Substitutions in a nanobody designed against bacterial ribosomal protein bL28

The starting design was a 125-residue nanobody set against bL28, a protein of the large ribosomal subunit. Because the structures were modelled rather than measured, every effect on binding described here is a prediction. Residues are numbered sequentially along each chain.

Target: MSKCEITGKGPVVKNLVSHSNIKTKSTAQPNVQKKRIFSRVLNSMVRLQIATSAIRDMEHVGGFDSYILNSDDAKMSKRALAVKARIRKKMSTVKK

Starting nanobody: QVQLVESGGGSVQAGGSLRLSCAASGSTLGIFYVGWFRQAPGKEREGVAALAWKVGDTYYADSVKGRFTVSLDNAKNTVYLQMNSLKPEDTALYYCAATLNFVNYVLDPEEYGYWGQGTQVTVSA

A model of the two together, with the target as the first chain:
Amino acid sequence: MSKCEITGKGPVVKNLVSHSNIKTKSTAQPNVQKKRIFSRVLNSMVRLQIATSAIRDMEHVGGFDSYILNSDDAKMSKRALAVKARIRKKMSTVKK
Amino acid sequence: QVQLVESGGGSVQAGGSLRLSCAASGSTLGIFYVGWFRQAPGKEREGVAALAWKVGDTYYADSVKGRFTVSLDNAKNTVYLQMNSLKPEDTALYYCAATLNFVNYVLDPEEYGYWGQGTQVTVSA
């Protein structure tokens, strides 16, 4: 499915009603693409399906790592949650 | 490039409080940590406190834990150091620093590549 793995954004369904009282549905597709995104914490590329709006948002907040760490877990895919967990684990190795 | 400007230093009696500010500007999107460091005359620069940029995790040297609090104002890109219960041994030139890399030792000044000019804190008995 074309759904953002971080924000949960996906197709928007609209109900269209014609003069014949036959309902038709149309789907507004968000611009979601599979992207390889560099994680500076992991020092590696991760592959996630991401909305272009989320890419813009992550640039405004200081990059991918900061963005995913502050994202709402309830909206995230299992793969995105696993990436967040890997990042949190790596960050927990930092010492004073 | 990242620019850091400290402010808020001054003189206070022991037991008093001060709040230092570190305003970050420039290429702040790449910051991983912002740290506070201090250097007393004749001593080496030492780590005091640090914050994971926009994430919120905080770290403290044992000598200041419970007395100092580091925080971030996201809207202003400004890191604060609230210093309570100040002691004469806290007297030093305080620096704000930033690193654009994930680090192994977050209170190690050698991990940091961008530095402010420093602000003086003087605590009298």

In CDR1, L29 lay against target H60 and V61, and F32 against target R40 and V41. CDR2 reached target L69 and V94. In CDR3, F102 rested on target K90, M91 and V94, while N104 and V106 made backbone hydrogen bonds with target K95. Framework D62 formed a salt bridge with target K96. Each mutant was compared with the template, meaning the best design so far.

The first mutant was L107→V, at a CDR3 leucine that lay against target K96. It ranked worse and could not be placed on the target with confidence. The shorter valine may have offered less cover for the lysine's hydrocarbon stem.

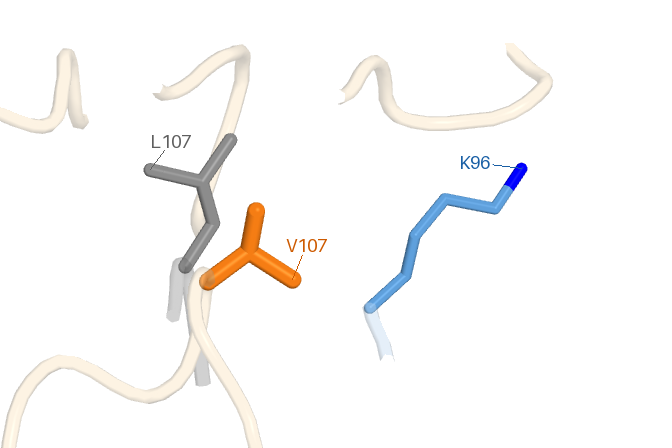
L107→V beside target K96, with the old side chain gray, the new one orange and target residues blue. Each close-up shows one of several predicted models, with close polar atoms joined by dashes; a bond that most other predictions lack is treated as absent in the text.

K54→T replaced a CDR2 lysine that only grazed target N70. The modelled interaction got stronger, and this mutant became the template. Threonine settled against target S66, suggesting that a compact side chain suited this helical surface better than a long, charged one.

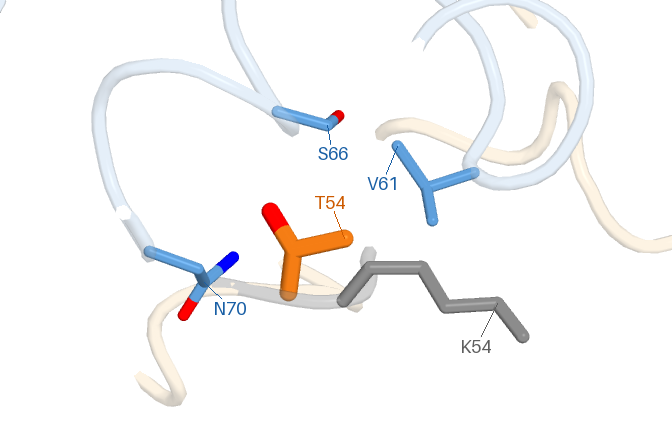
K54→T with target V61, S66 and N70.

F32→Y and V55→I came together. In the template, F32 touched target R40, V41 and M91, and V55 touched target L69. Computed binding rose sharply, and both substitutions were carried forward. Y32 kept V41 and M91 and added a hydrogen bond to target D65, while I55 lay against target R88, M91 and S92. Binder Y33 gained a hydrogen bond to the M91 backbone, and L29 gained one to target S66, although T54 left S66 and N104 lost its bond to target K95. A new hydroxyl and fuller packing around M91 probably helped, but their shares could not be separated.

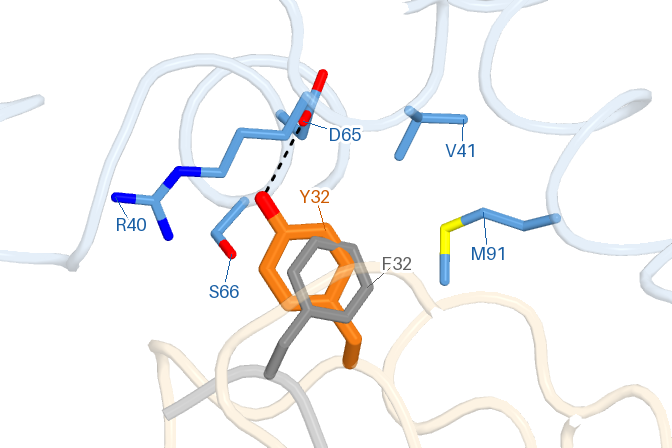
F32→Y with target R40, V41, D65, S66 and M91.

G30→S added a side chain where CDR1 brushed target V61 and S66. The mutant ranked worse. Serine hydrogen-bonded to the V61 backbone, but the binder's backbone bonds from L29 to target S66 and from L100 to target R40 disappeared. The loop may have needed glycine's flexibility.

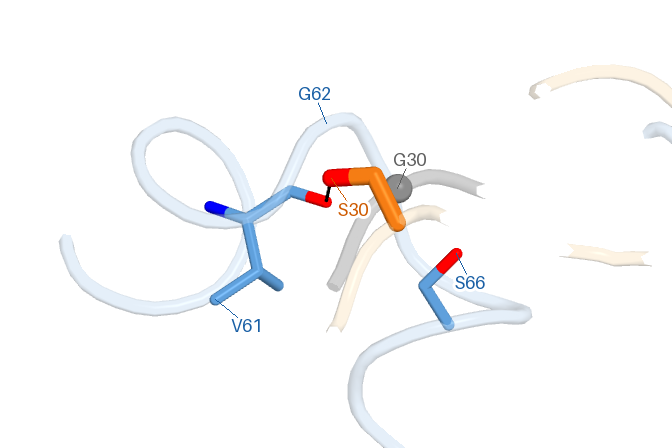
G30→S with target V61, G62 and S66.

T54→R and I55→L altered neighbours in CDR2, the first then resting on target L69 and the second on target R88, M91 and S92. Computed binding went down. Arginine made only marginal contact with N70, and leucine kept R88 and M91 but missed S92. The arginine resembled the earlier lysine, though either substitution could have been responsible.

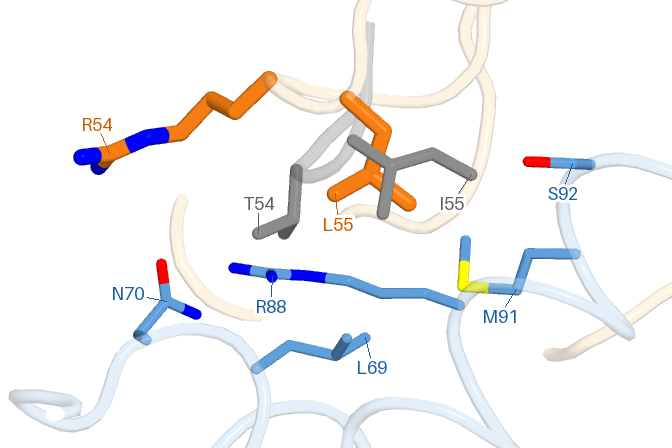
T54→R and I55→L with target L69, N70, R88, M91 and S92.

L100→Y changed a CDR3 residue whose backbone hydrogen-bonded to target R40. The modelled interaction became much weaker. Tyrosine scarcely reached R40 and the bond was gone, as was that from binder L29 to target S66. The bulky ring perhaps displaced the backbone.

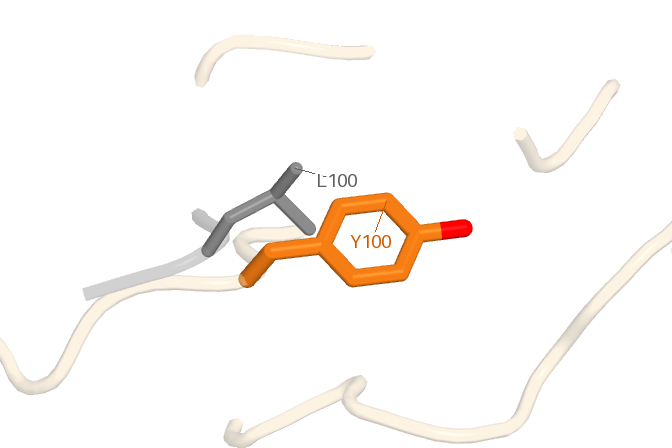
L100→Y in the binder.

L100→T put a small, polar residue at the same R40 contact. The ranking hardly moved, and leucine stayed. Threonine preserved the backbone bond to R40, although L29 again lost its bond. This suggested that backbone placement mattered more here than a hydrophobic side chain.

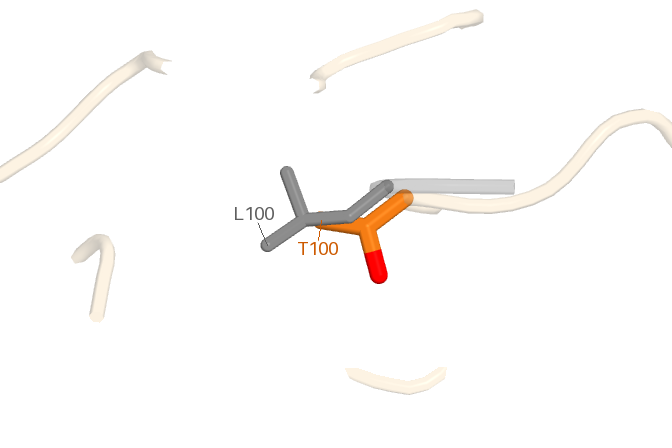
L100→T in the binder.

T54→G removed the side chain that lay on target L69. Computed binding fell steeply. Glycine made a backbone hydrogen bond to target N70, but CDR1 rearranged, with L29 leaving target V61 and Y32 losing its packing against target D65. Position 54 apparently needed some bulk to keep the loops seated.

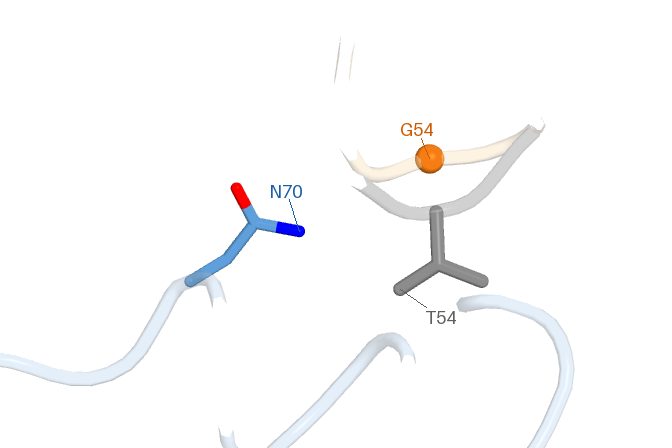
T54→G with target N70, the old binder laid onto the new pose.

F102→E exchanged the ring lying across target V41, K90, M91 and V94 for an acid. It ranked far worse, and no reliable binding arrangement emerged. Despite the nearby lysine, a charge was probably ill suited to this largely hydrophobic patch.

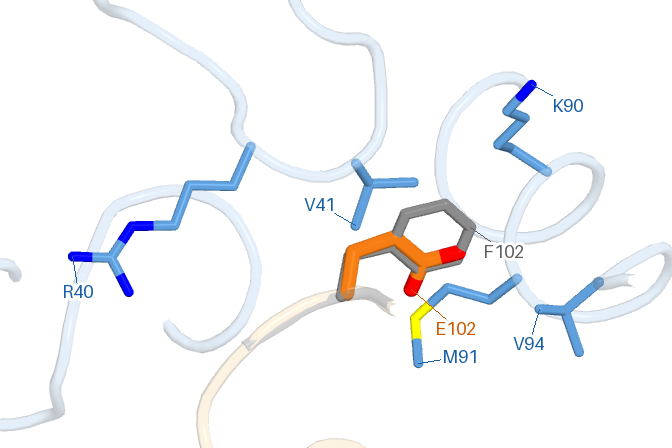
F102→E laid onto the template's pose, with target R40, V41, K90, M91 and V94.

N104→F enlarged a CDR3 residue that only skimmed target V94 and K95. The modelled interaction weakened greatly, leaving the binder's position uncertain. Such light contacts did not explain the loss, though asparagine may have supported the loop's shape.

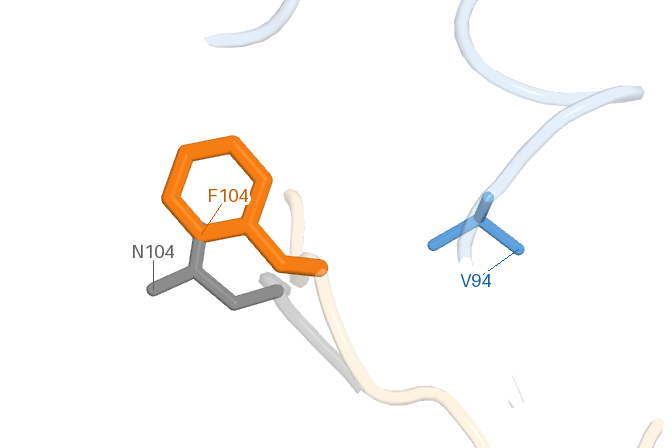
N104→F laid onto the template's pose, with target V94.

Y32→L replaced the tyrosine that touched target V41, D65 and M91 and hydrogen-bonded to D65. Computed binding dropped a long way. Leucine retained only M91, and binder I55 and D57 lost their packing on target S92. The ring's reach and its hydroxyl seemed to help position CDR2 as well.

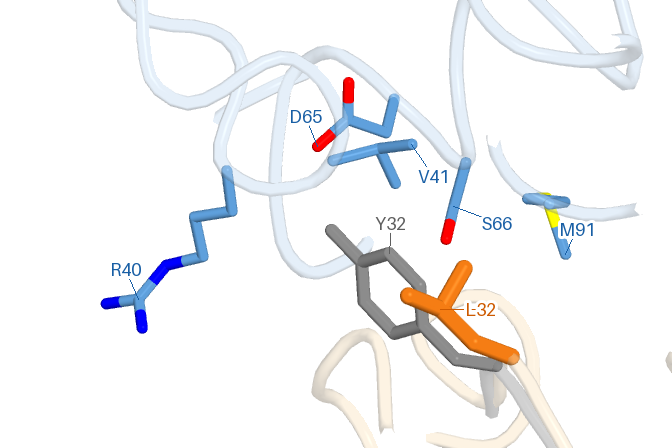
Y32→L with target R40, V41, D65, S66 and M91.

Y33→F was paired with L107→I. Y33 had touched target M91 and V94 and hydrogen-bonded to the M91 backbone, and L107 had lain on target K96. The pair ranked much worse. The binder shifted, F33 kept only V94, and Y32 lost its bond to target D65. Isoleucine still touched K96, making the missing hydroxyl the likelier, though unproven, cause.

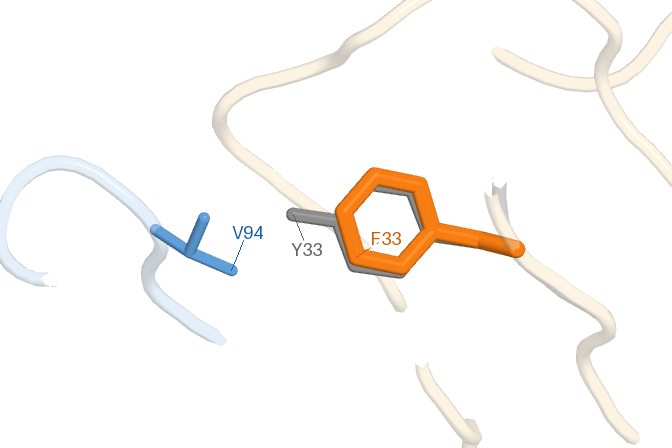
Y33→F with target V94, the old binder laid onto the new pose.

F102→V put a small hydrophobic residue in place of the ring spanning target V41, K90, M91 and V94. Again the modelled interaction was far weaker, with no dependable placement on the target. Hydrophobicity alone seemed insufficient, presumably because valine could not bridge the patch.

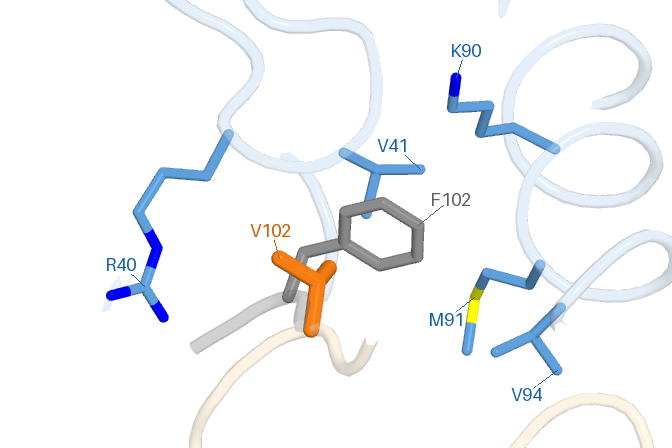
F102→V with target R40, V41, K90, M91 and V94.

F102→Y added a hydroxyl to that same ring, alongside V103→L at a residue in faint contact with target V94. Computed binding went down markedly. Tyrosine hydrogen-bonded to the target K90 backbone but lost V94, and leucine's contact remained faint. The hydroxyl may have pulled the ring out of place, though the leucine could also have contributed.

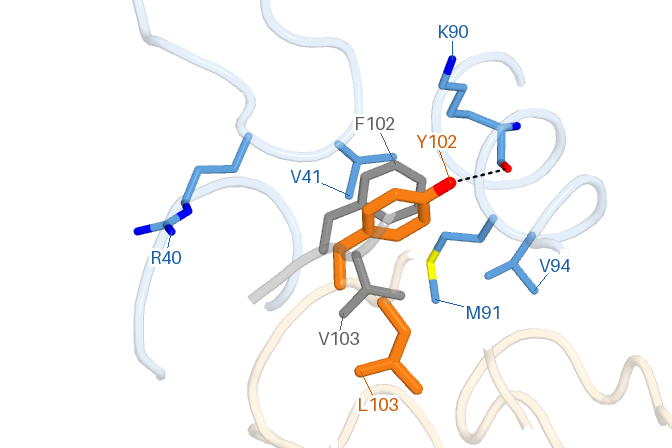
F102→Y and V103→L with target R40, V41, K90, M91 and V94.

Y33→F was then made alone, deleting the hydroxyl that bonded to the target M91 backbone. This mutant ranked far below the template. F33 touched only V94, binder Y32 lost M91, and I55 moved from target R88 and S92 to L69. One hydroxyl thus appeared to organize several contacts, and its loss could have accounted for the earlier pair's result.

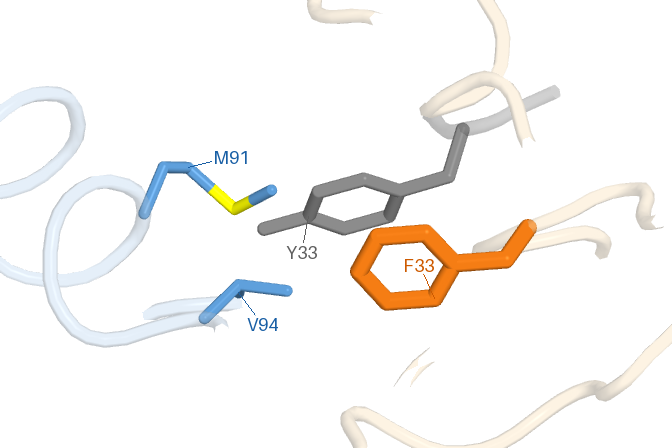
Y33→F with target M91 and V94.

D108→N neutralized a CDR3 residue with no consistent target contact. Computed binding went up, and the mutant became the template. Asparagine just reached target K96, and binder K65 no longer sat near that like-charged lysine. Reduced repulsion may have helped, but the contacts gave no firm explanation.

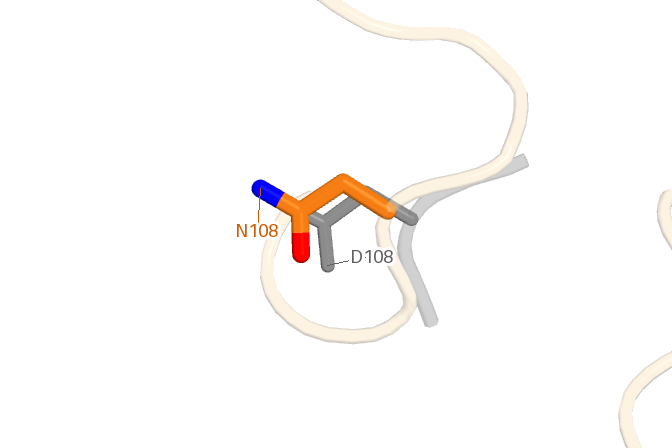
D108→N in the binder.

Y32→L was combined with I55→T, replacing the residues that covered target V41, D65 and M91 and target R88, M91 and S92, respectively. The modelled interaction got much weaker. Leucine kept only V41, threonine hardly met M91, and binder Y33 lost its hold on M91. Since Y32→L had already been costly alone, the threonine's effect remained unclear.

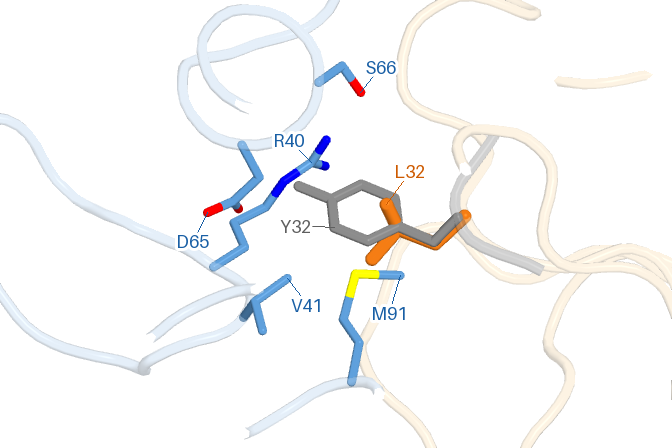
Y32→L with target R40, V41, D65, S66 and M91.

Y105→H changed a CDR3 ring lying on target K95 and K96. Computed binding was essentially unchanged, so tyrosine was retained. Histidine touched both lysines, suggesting that either ring could serve.

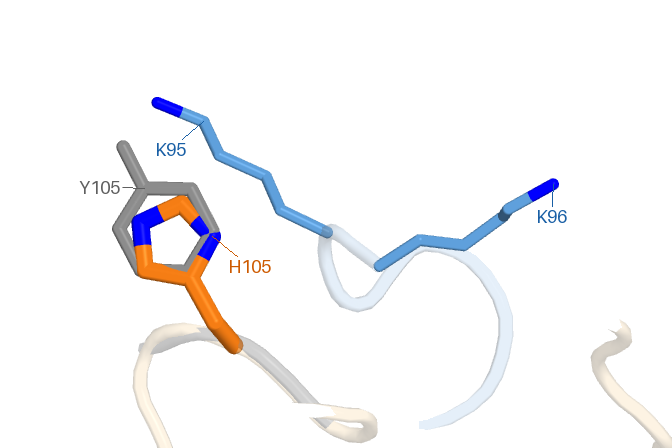
Y105→H with target K95 and K96.

The best design overall carried F32→Y, K54→T, V55→I and D108→N. It ranked far better than the start, and its interface was predicted with confidence.

Final nanobody: QVQLVESGGGSVQAGGSLRLSCAASGSTLGIYYVGWFRQAPGKEREGVAALAWTIGDTYYADSVKGRFTVSLDNAKNTVYLQMNSLKPEDTALYYCAATLNFVNYVLNPEEYGYWGQGTQVTVSA

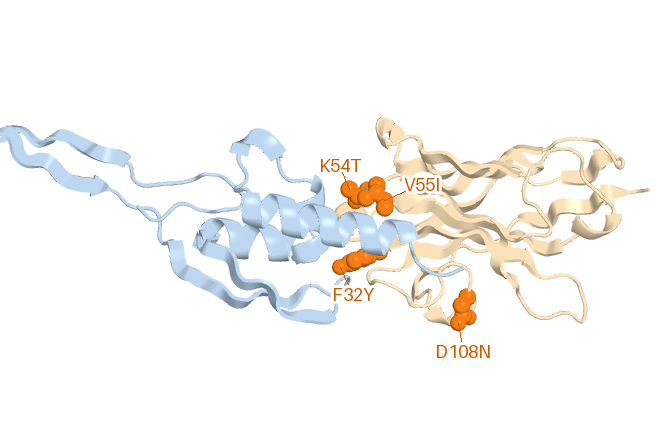
The final complex, with the target pale blue, the binder pale orange and side chains that differ from the start as orange spheres.

The predictions favored a binder gathered around target M91 and V94. That meant phenylalanine at binder position 102 to span the hydrophobic patch, tyrosine at 32 to reach target D65, and tyrosine at 33 to bond with the M91 backbone. Isoleucine at 55 covered target R88, M91 and S92, although its benefit was never isolated. Along the target's K95–K96 tail, the favored arrangement had backbone bonds from V106 and L107, a ring at 105 and a salt bridge from binder D62.

Around this core, the models preferred threonine at 54, glycine at 30, asparagine at 104 and 108, and a residue at 100 that preserved the backbone bond to target R40. They argued against shrinking or charging 102, losing either tyrosine at 32 or 33, shortening 107, putting lysine or glycine at 54, and placing large rings at 100 or 104. A new hydrogen bond was no guarantee of better predicted binding when established contacts were lost with it.